# Substitutions in a minibinder against Sphingomonas integrase

The target is an integrase from Sphingomonas, possibly a single domain of it.

Target sequence: MVSVTASTPEWARLNFTSIRRHHLGLALRWDEARRQISAALRGVVKREWIDGADHLLVETTHPDLSLRSIILRCTDALVGPARRPLTPRLLMAALSITNKERLRWTKDGRLPRSGSVTIRAAHPVSVSTYGVDTVAELVADPSIIAAWRRADASAERQATG

Starting binder sequence: MRISEEPADPELAAELKRRFGLPNNFRLANFVNDYVEVRRDGELGRKFRQIWGVTPERLALIEEYVEAAAA

Predicted structure:
Amino acid sequence: MVSVTASTPEWARLNFTSIRRHHLGLALRWDEARRQISAALRGVVKREWIDGADHLLVETTHPDLSLRSIILRCTDALVGPARRPLTPRLLMAALSITNKERLRWTKDGRLPRSGSVTIRAAHPVSVSTYGVDTVAELVADPSIIAAWRRADASAERQATG
Amino acid sequence: MRISEEPADPELAAELKRRFGLPNNFRLANFVNDYVEVRRDGELGRKFRQIWGVTPERLALIEEYVEAAAA
């Protein structure tokens, strides 16, 4: 979660380093997460991102907003980027897998989809999306992907005809 | 009274890390202490559960770990 690393009567310093590093959805989408936090505080309190954009200085002089309320606004802004299903590009980056592997494992059900999104261009295209929690479990246990790769290699050897 | 060393139940700690996508070398104390700190605050507790995808199954796992660490 967010920790308070410094506080004066005028300003507090909020530290997001741990949640950025350890929550997969936020690690992959931190620029978006920062924009959501900034939007949640716009017109309410002054703020400034510091120290590699992992720390936020917030003004604490607002008579109607406690530091707890500011932290709640920041935390609420993180829910979207934390939970939104991953696109194929983000999933492949997270797992270090190829597009061929993603398509194969999605088709055969090893890699479950959570849904799809339509990309609007000259021609609308629907692409699979993947649940953050499912992908995070795969990131944490690399033996699963390794086992899928071994199974595929074995199947290719048997298909030599 | 915070325990900062390895937990008494390393299998439970490993399972908790796996279920939450945390690396094996992650010091779980920070995550669990964050949970313990916010679980009685209704709004912060809800946001913690939303962000980390805490289903009833995952909640039971966190609470089992907290109980084991308190023993």

All structures and changes in binding described here are computed predictions, and none has been checked by experiment.

## 1. Asp41→Glu/Ile51→Leu/Arg58→Ile

The starting design is the first baseline. Its Asp41 forms a salt bridge with target Arg68, and its Arg58 with target Asp133 and Glu137. Its Ile51 rests against target Val79 and Ala82, with backbone hydrogen bonds to His23 and Arg83.

The candidate underperforms in silico. Leu51 keeps the hydrogen bonds and shifts its packing to target Ile19, His23 and Leu78, but Glu41 and Ile58 make no lasting contact, and binder Glu43 also loses its bridge to Arg68. Lost charge pairing is the likely cost.

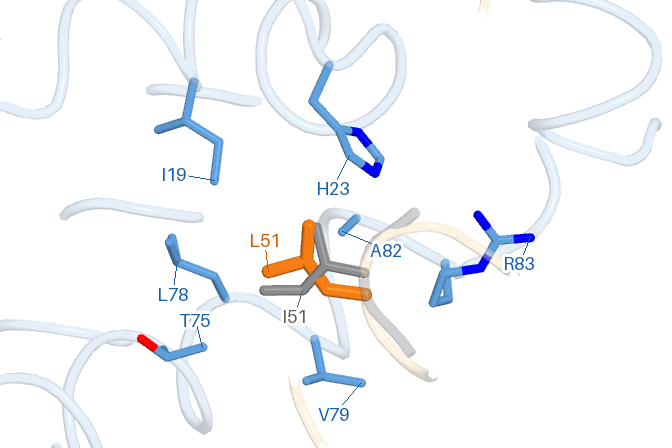
Ile51→Leu, with the old side chain gray, the new one orange, and target residues including Ile19, His23 and Leu78 blue. In every panel, a dashed line is a polar contact in that particular model; only those that persist from model to model count as bonds in the text.

## 2. Trp52→Tyr/Arg58→Gln

Binder Trp52 lies against target His22 and His23, while Arg58 pairs with the target's Asp133 and Glu137.

Predicted affinity is lower. The smaller Tyr52 ring reaches only His23, neutral Gln58 holds no partner, and binder Phe26 loses His22. Reduced histidine coverage, the missing charge, or both could be responsible.

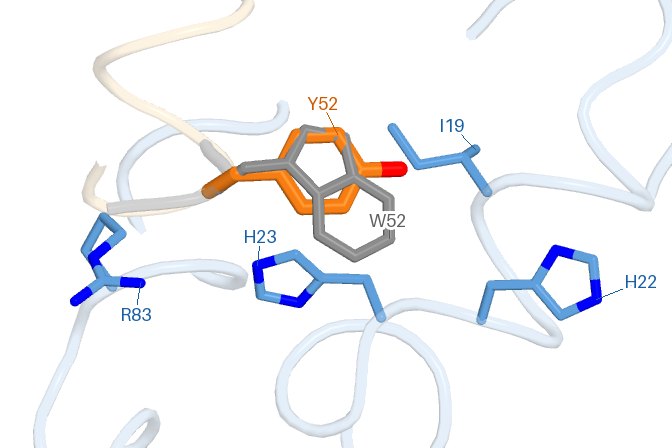
Trp52→Tyr beside target Ile19, His22, His23 and Arg83.

## 3. Phe26→Asn/Gly53→Gln/Arg58→Ser

In the baseline, Phe26 contacts target His22, the loop residue Gly53 grazes target Arg83 and Asp133, and Arg58 bridges to Asp133 and Glu137.

This candidate scores far below the baseline. It has no reliable modelled pose, so its contacts are unknown. Removing an aromatic ring and a charge while enlarging a loop glycine may do cumulative damage.

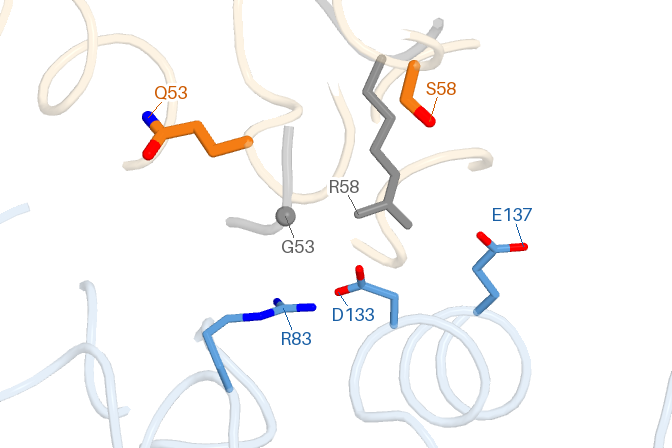
Gly53→Gln/Arg58→Ser overlaid on the baseline pose, near target Arg83, Asp133 and Glu137.

## 4. Ile51→Tyr/Gly53→Tyr

Binder Ile51, in helix 3, sits against target Val79 and Ala82, and Gly53 lies at the edge of target Arg83 and Asp133.

The pair is computed to be strongly unfavorable, and the binder cannot be placed with confidence. These bulky rings plausibly need more room than the site offers.

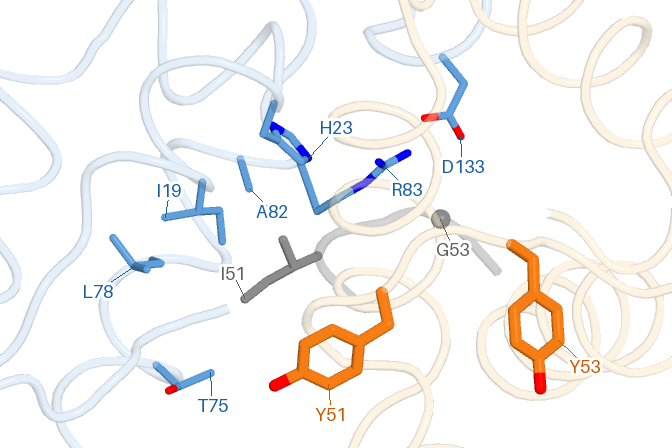
Ile51→Tyr/Gly53→Tyr overlaid on the baseline pose, near target His23, Ala82, Arg83 and Asp133.

## 5. Lys47→Leu/Arg58→Tyr

Binder Lys47 lies across target Thr75 and Asp76 and pairs with the latter's charge. Arg58 similarly pairs with target Asp133 and Glu137.

Predicted affinity is much lower, and no dependable complex emerges. Stripping positive charges from a face that meets acidic residues is a likely cause, although the substitutions cannot be judged separately.

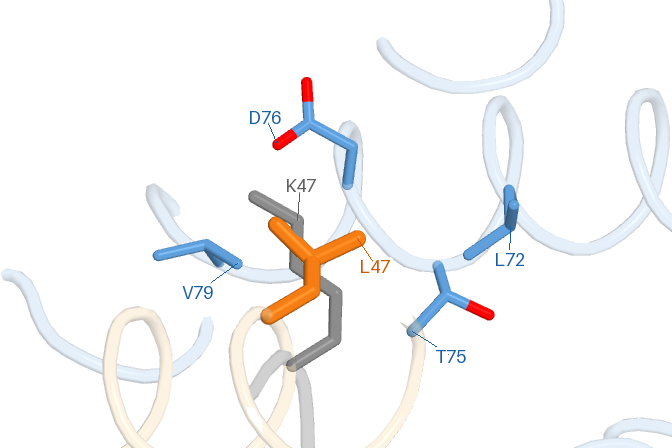
Lys47→Leu overlaid on the baseline pose, near target Leu72, Thr75, Asp76 and Val79.

## 6. Arg27→Tyr/Asn30→Thr

Arg27 and Asn30 sit about a turn apart on binder helix 2, and neither contacts the target consistently.

The candidate outperforms the baseline in silico. Tyr27 and Thr30 both settle against target His22, and binder Trp52 gains contact with target Ile19. An aromatic ring and a small branched side chain probably enclose the histidine more fully than their more polar predecessors. Both substitutions enter the baseline.

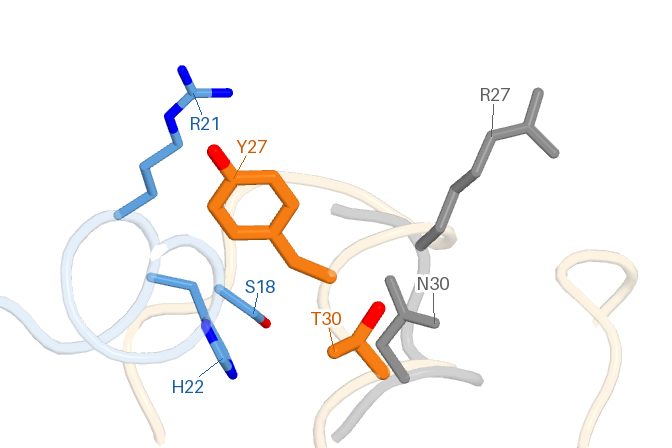
Arg27→Tyr/Asn30→Thr near target Ser18, Arg21 and His22, with the old binder overlaid on the new pose.

## 7. Arg18→Gln/Arg19→Tyr/Ile51→Ser

Arg18 and Arg19, on binder helix 1, only brush target Glu137. Ile51 is nestled against target His23, Val79 and Ala82.

The result falls far below the baseline, with no trustworthy pose. Small, polar serine probably cannot replace isoleucine's hydrophobic packing, and losing the arginines may also weaken attraction to the acidic surface.

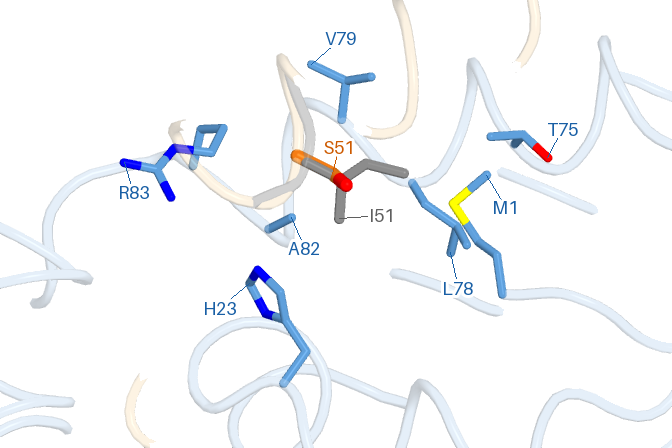
Ile51→Ser overlaid on the baseline pose, among target His23, Leu78, Val79 and Ala82.

## 8. Ala13→Gly/Val32→Ile

Neither Ala13 in binder helix 1 nor Val32 in helix 2 has a persistent target contact.

Predicted affinity is essentially unchanged. The new residues also stay off the target, which probably explains the tolerance. Neither is carried forward.

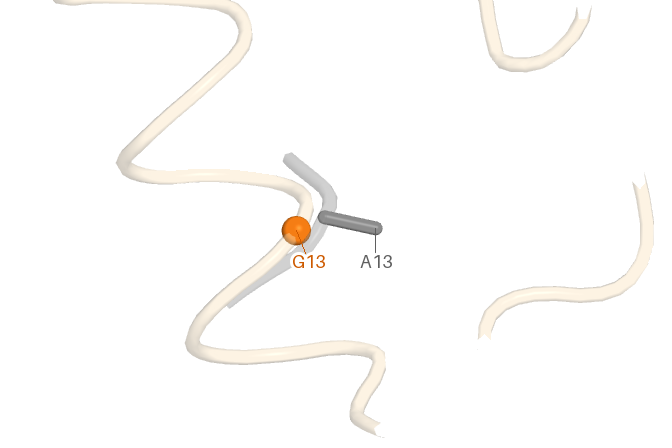
Ala13→Gly, with no target residue near enough to draw.

## 9. Arg19→Lys/Leu44→Glu

Binder Arg19 skims target Glu137, while Leu44 in helix 3 makes a hydrophobic contact with target Leu72.

The candidate underperforms severely in silico and has no well-defined pose. Because lysine preserves the charge at position 19, suspicion falls mainly on Glu44, which would press a carboxylate against a nonpolar side chain.

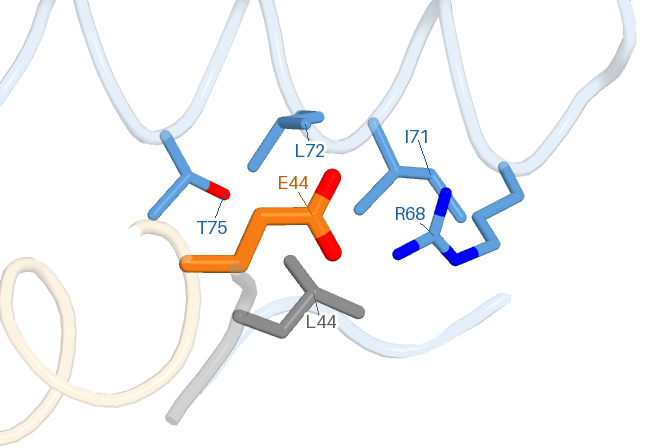
Leu44→Glu overlaid on the baseline pose, near target Arg68, Ile71, Leu72 and Thr75.

## 10. Pro23→Leu/Lys47→Leu/Gln50→Arg

Pro23, in a binder loop, has no stable target contact. On helix 3, Lys47 touches target Thr75 and bridges to Asp76, and Gln50 leans on target Val79.

This combination scores above the baseline. Leu23 reaches target Val139, Leu47 keeps the packing against Thr75 and Asp76, and Arg50 takes over the Asp76 salt bridge while still touching Val79. Binder Ile51 gains target Leu78 but gives up its His23 packing and its hydrogen bond to Arg83.

Lys47→Leu also appears in candidate 5. It may be acceptable here because Arg50 supplies the missing charge and Arg58 remains. All three substitutions join the baseline.

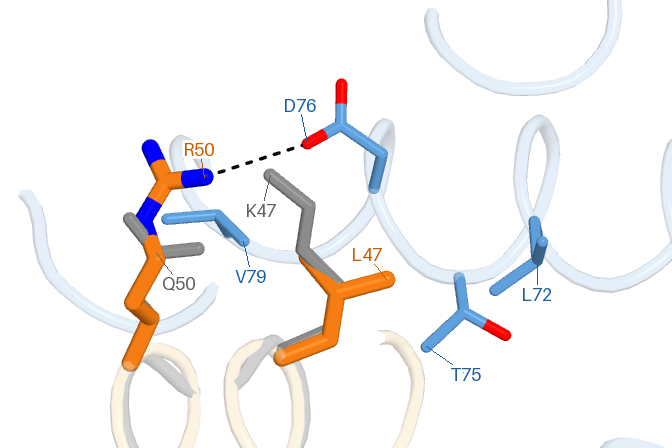
Lys47→Leu/Gln50→Arg beside target Leu72, Thr75, Asp76 and Val79.

## 11. Arg18→Tyr/Tyr27→Leu/Leu44→Lys

Binder Arg18 lightly touches target Glu137 and Ala140, Tyr27 covers target Arg21 and His22, and Leu44 meets target Leu72.

The substitutions are computed to be highly unfavorable. The binder shifts position, none of the new residues holds a contact, and its Ile51 loses target Leu78. As in candidate 9, a charge at position 44 may suit Leu72 poorly, though removing the Tyr27 ring could matter as much.

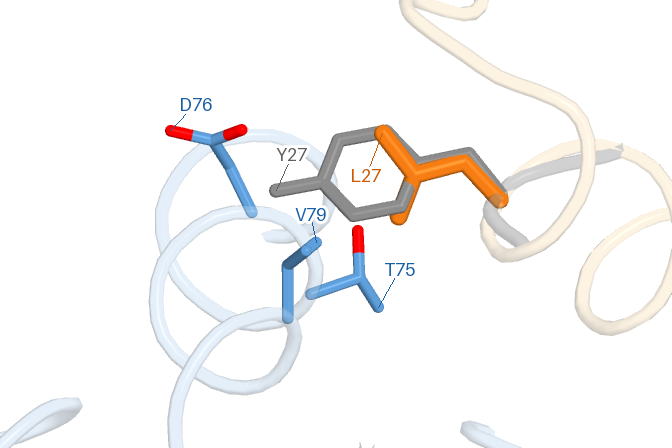
Tyr27→Leu with target Thr75, Asp76 and Val79, the old binder overlaid on the new pose.

## 12. Asp41→Glu/Phe48→Tyr

The binder's Asp41 pairs with target Arg68, and its Phe48 sits against target Met1.

Predicted affinity is far lower. Tyr48 touches target Met1, Ile19 and Thr75 and hydrogen-bonds to the Val2 backbone, but Glu41 loses Arg68, and binder Arg58 no longer packs against target Asp133. Glutamate also misses Arg68 in candidate 1, suggesting that this bridge needs the shorter aspartate. Burying the tyrosine hydroxyl may carry its own cost despite the added contacts.

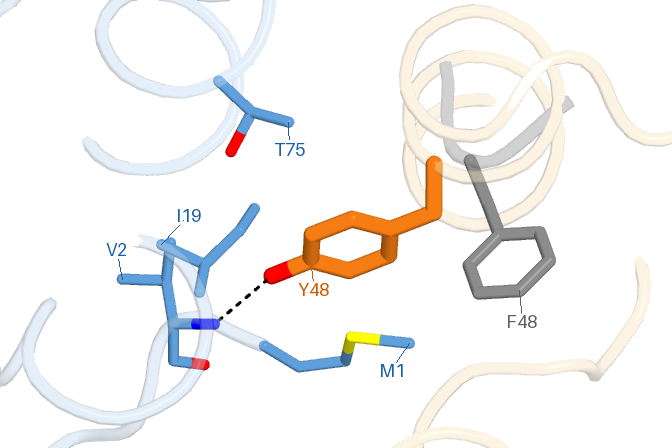
Phe48→Tyr among target Met1, Val2, Ile19 and Thr75.

## 13. Glu67→Ala/Ala70→Arg

Glu67 and Ala70 lie near the end of binder helix 4, without steady contact with the target.

The candidate scores about level with the baseline and is not adopted. Neither new residue engages the target, so extra positive charge seems to offer little without a partner.

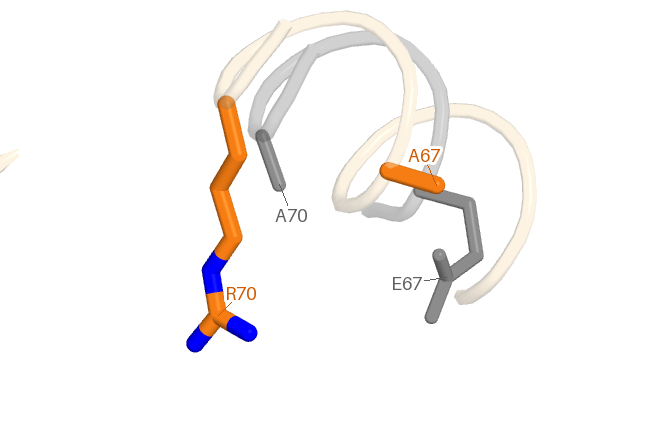
Glu67→Ala/Ala70→Arg, with no target residue within drawing range.

## 14. Leu47→Glu/Arg58→Pro

Binder Leu47 rests on target Thr75 and Asp76, and Arg58 forms a salt bridge with target Asp133.

In silico, this candidate underperforms by a wide margin, and its placement is uncertain. Glu47 would probably repel Asp76, while proline removes the charge at position 58 and may distort helix 4.

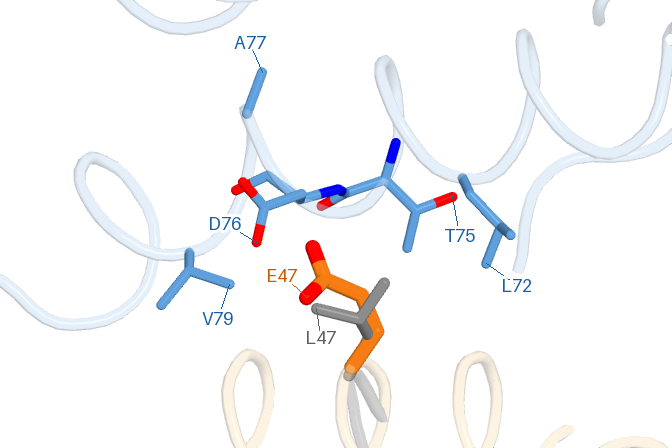
Leu47→Glu overlaid on the baseline pose, near target Leu72, Thr75, Asp76 and Val79.

## 15. Thr30→Asn/Phe48→Glu

Binder Thr30, which contacts target His22, reverts to its starting identity. Phe48 supplies a ring against target Met1.

The pair scores far below the baseline. Asn30 and Glu48 keep the same partners, and binder Ile51 regains its hydrogen bond to target Arg83. However, binder Asp34 loses its hydrogen bond to the target's Met1 backbone, and Trp52 loses target Ile19. A carboxylate is probably a poor neighbor for methionine, though the reversion may contribute.

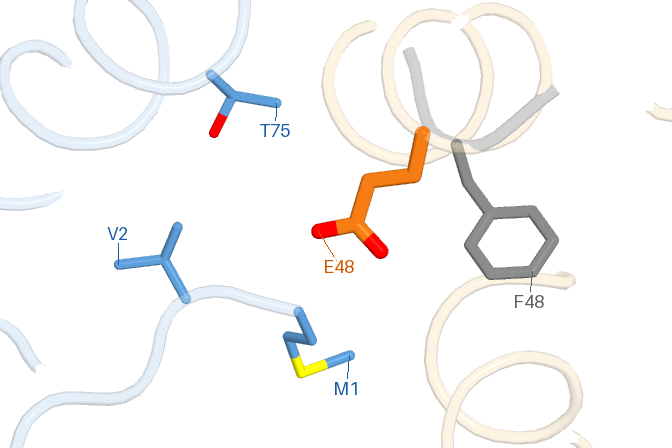
Phe48→Glu beside target Met1, Val2 and Thr75.

## 16. Arg18→Gln/Phe20→Leu

On binder helix 1, Arg18 makes glancing contact with target Glu137 and Ala140, as Phe20 does with target Ala136.

Predicted affinity is much lower. Gln18 still grazes Glu137, and Leu20 has no consistent partner. Such small contact changes do not explain the drop, which might instead reflect longer-range electrostatics or packing within the binder.

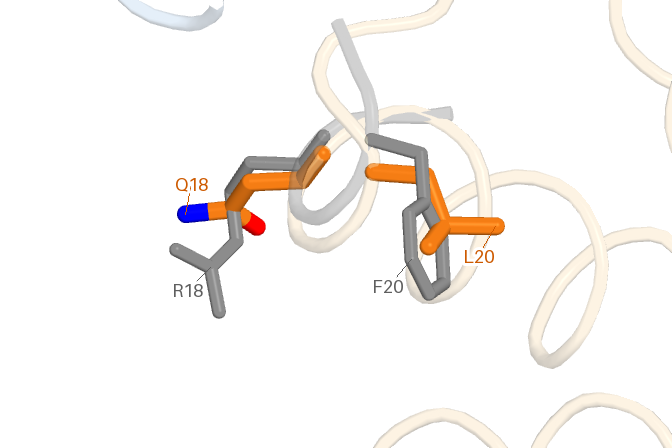
Arg18→Gln/Phe20→Leu, with the old binder overlaid on the new pose and no target residue close enough to show.

## 17. Arg19→Pro/Phe20→Asp

Binder Arg19 and Phe20 just reach target Glu137 and Ala136, respectively.

The change is computed to be very unfavorable and yields no credible pose. Proline may break helix 1, and aspartate replaces a hydrophobic ring with a negative charge near an acidic part of the target.

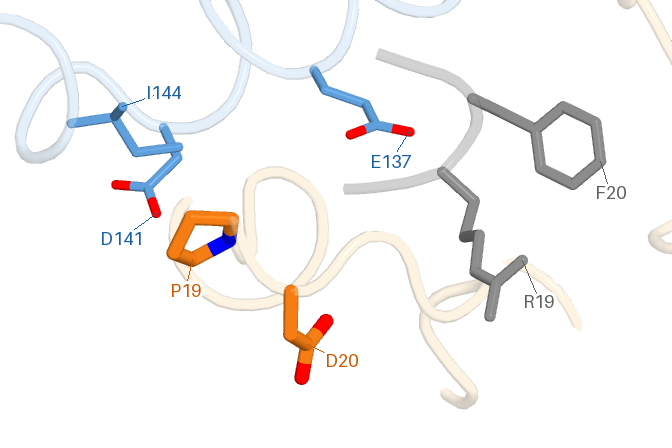
Arg19→Pro/Phe20→Asp overlaid on the baseline pose, near target Glu137, Asp141 and Ile144.

## The final design and what the predictions favor

The best design is candidate 10, carrying Pro23→Leu/Arg27→Tyr/Asn30→Thr/Lys47→Leu/Gln50→Arg. Its modelled interface is confident, and its predicted affinity is far higher than that of the starting design.

Final binder sequence: MRISEEPADPELAAELKRRFGLLNNFYLATFVNDYVEVRRDGELGRLFRRIWGVTPERLALIEEYVEAAAA

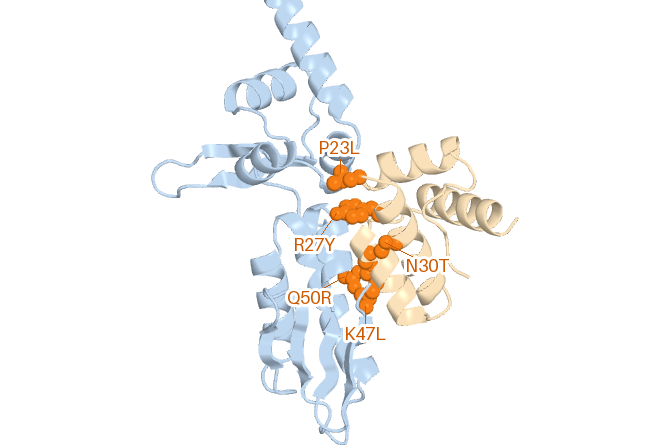
The final complex, with the target pale blue, the binder pale orange, and side chains that differ from the start as orange spheres.

Because every candidate combines substitutions, preferences at single positions are inferences. Along binder helix 3, the predictions favor a hydrophobic face: Leu44 on target Leu72, Leu47 on Thr75 and Asp76, Phe48 on Met1, and Ile51 against Leu78, Val79 and Ala82. Around target His22, they favor the binder's aromatic Trp52 and Tyr27 with a compact Thr30. Binder Leu23 adds a nonpolar contact with target Val139.

The favored charges have specific partners. Binder Asp41 and Glu43 meet target Arg68, Arg50 meets target Asp76, and Arg58 meets target Asp133, while Asp34 hydrogen-bonds to the target's Met1 backbone.

The predictions disfavor binders with a charge at position 44, an acid at 47 or 48, tyrosine or serine at 51, a longer acid at 41, or a replacement for Gly53 or Arg58. They also favor leaving binder Arg18, Arg19 and Phe20 intact despite their light contact, and keeping new prolines out of the helices.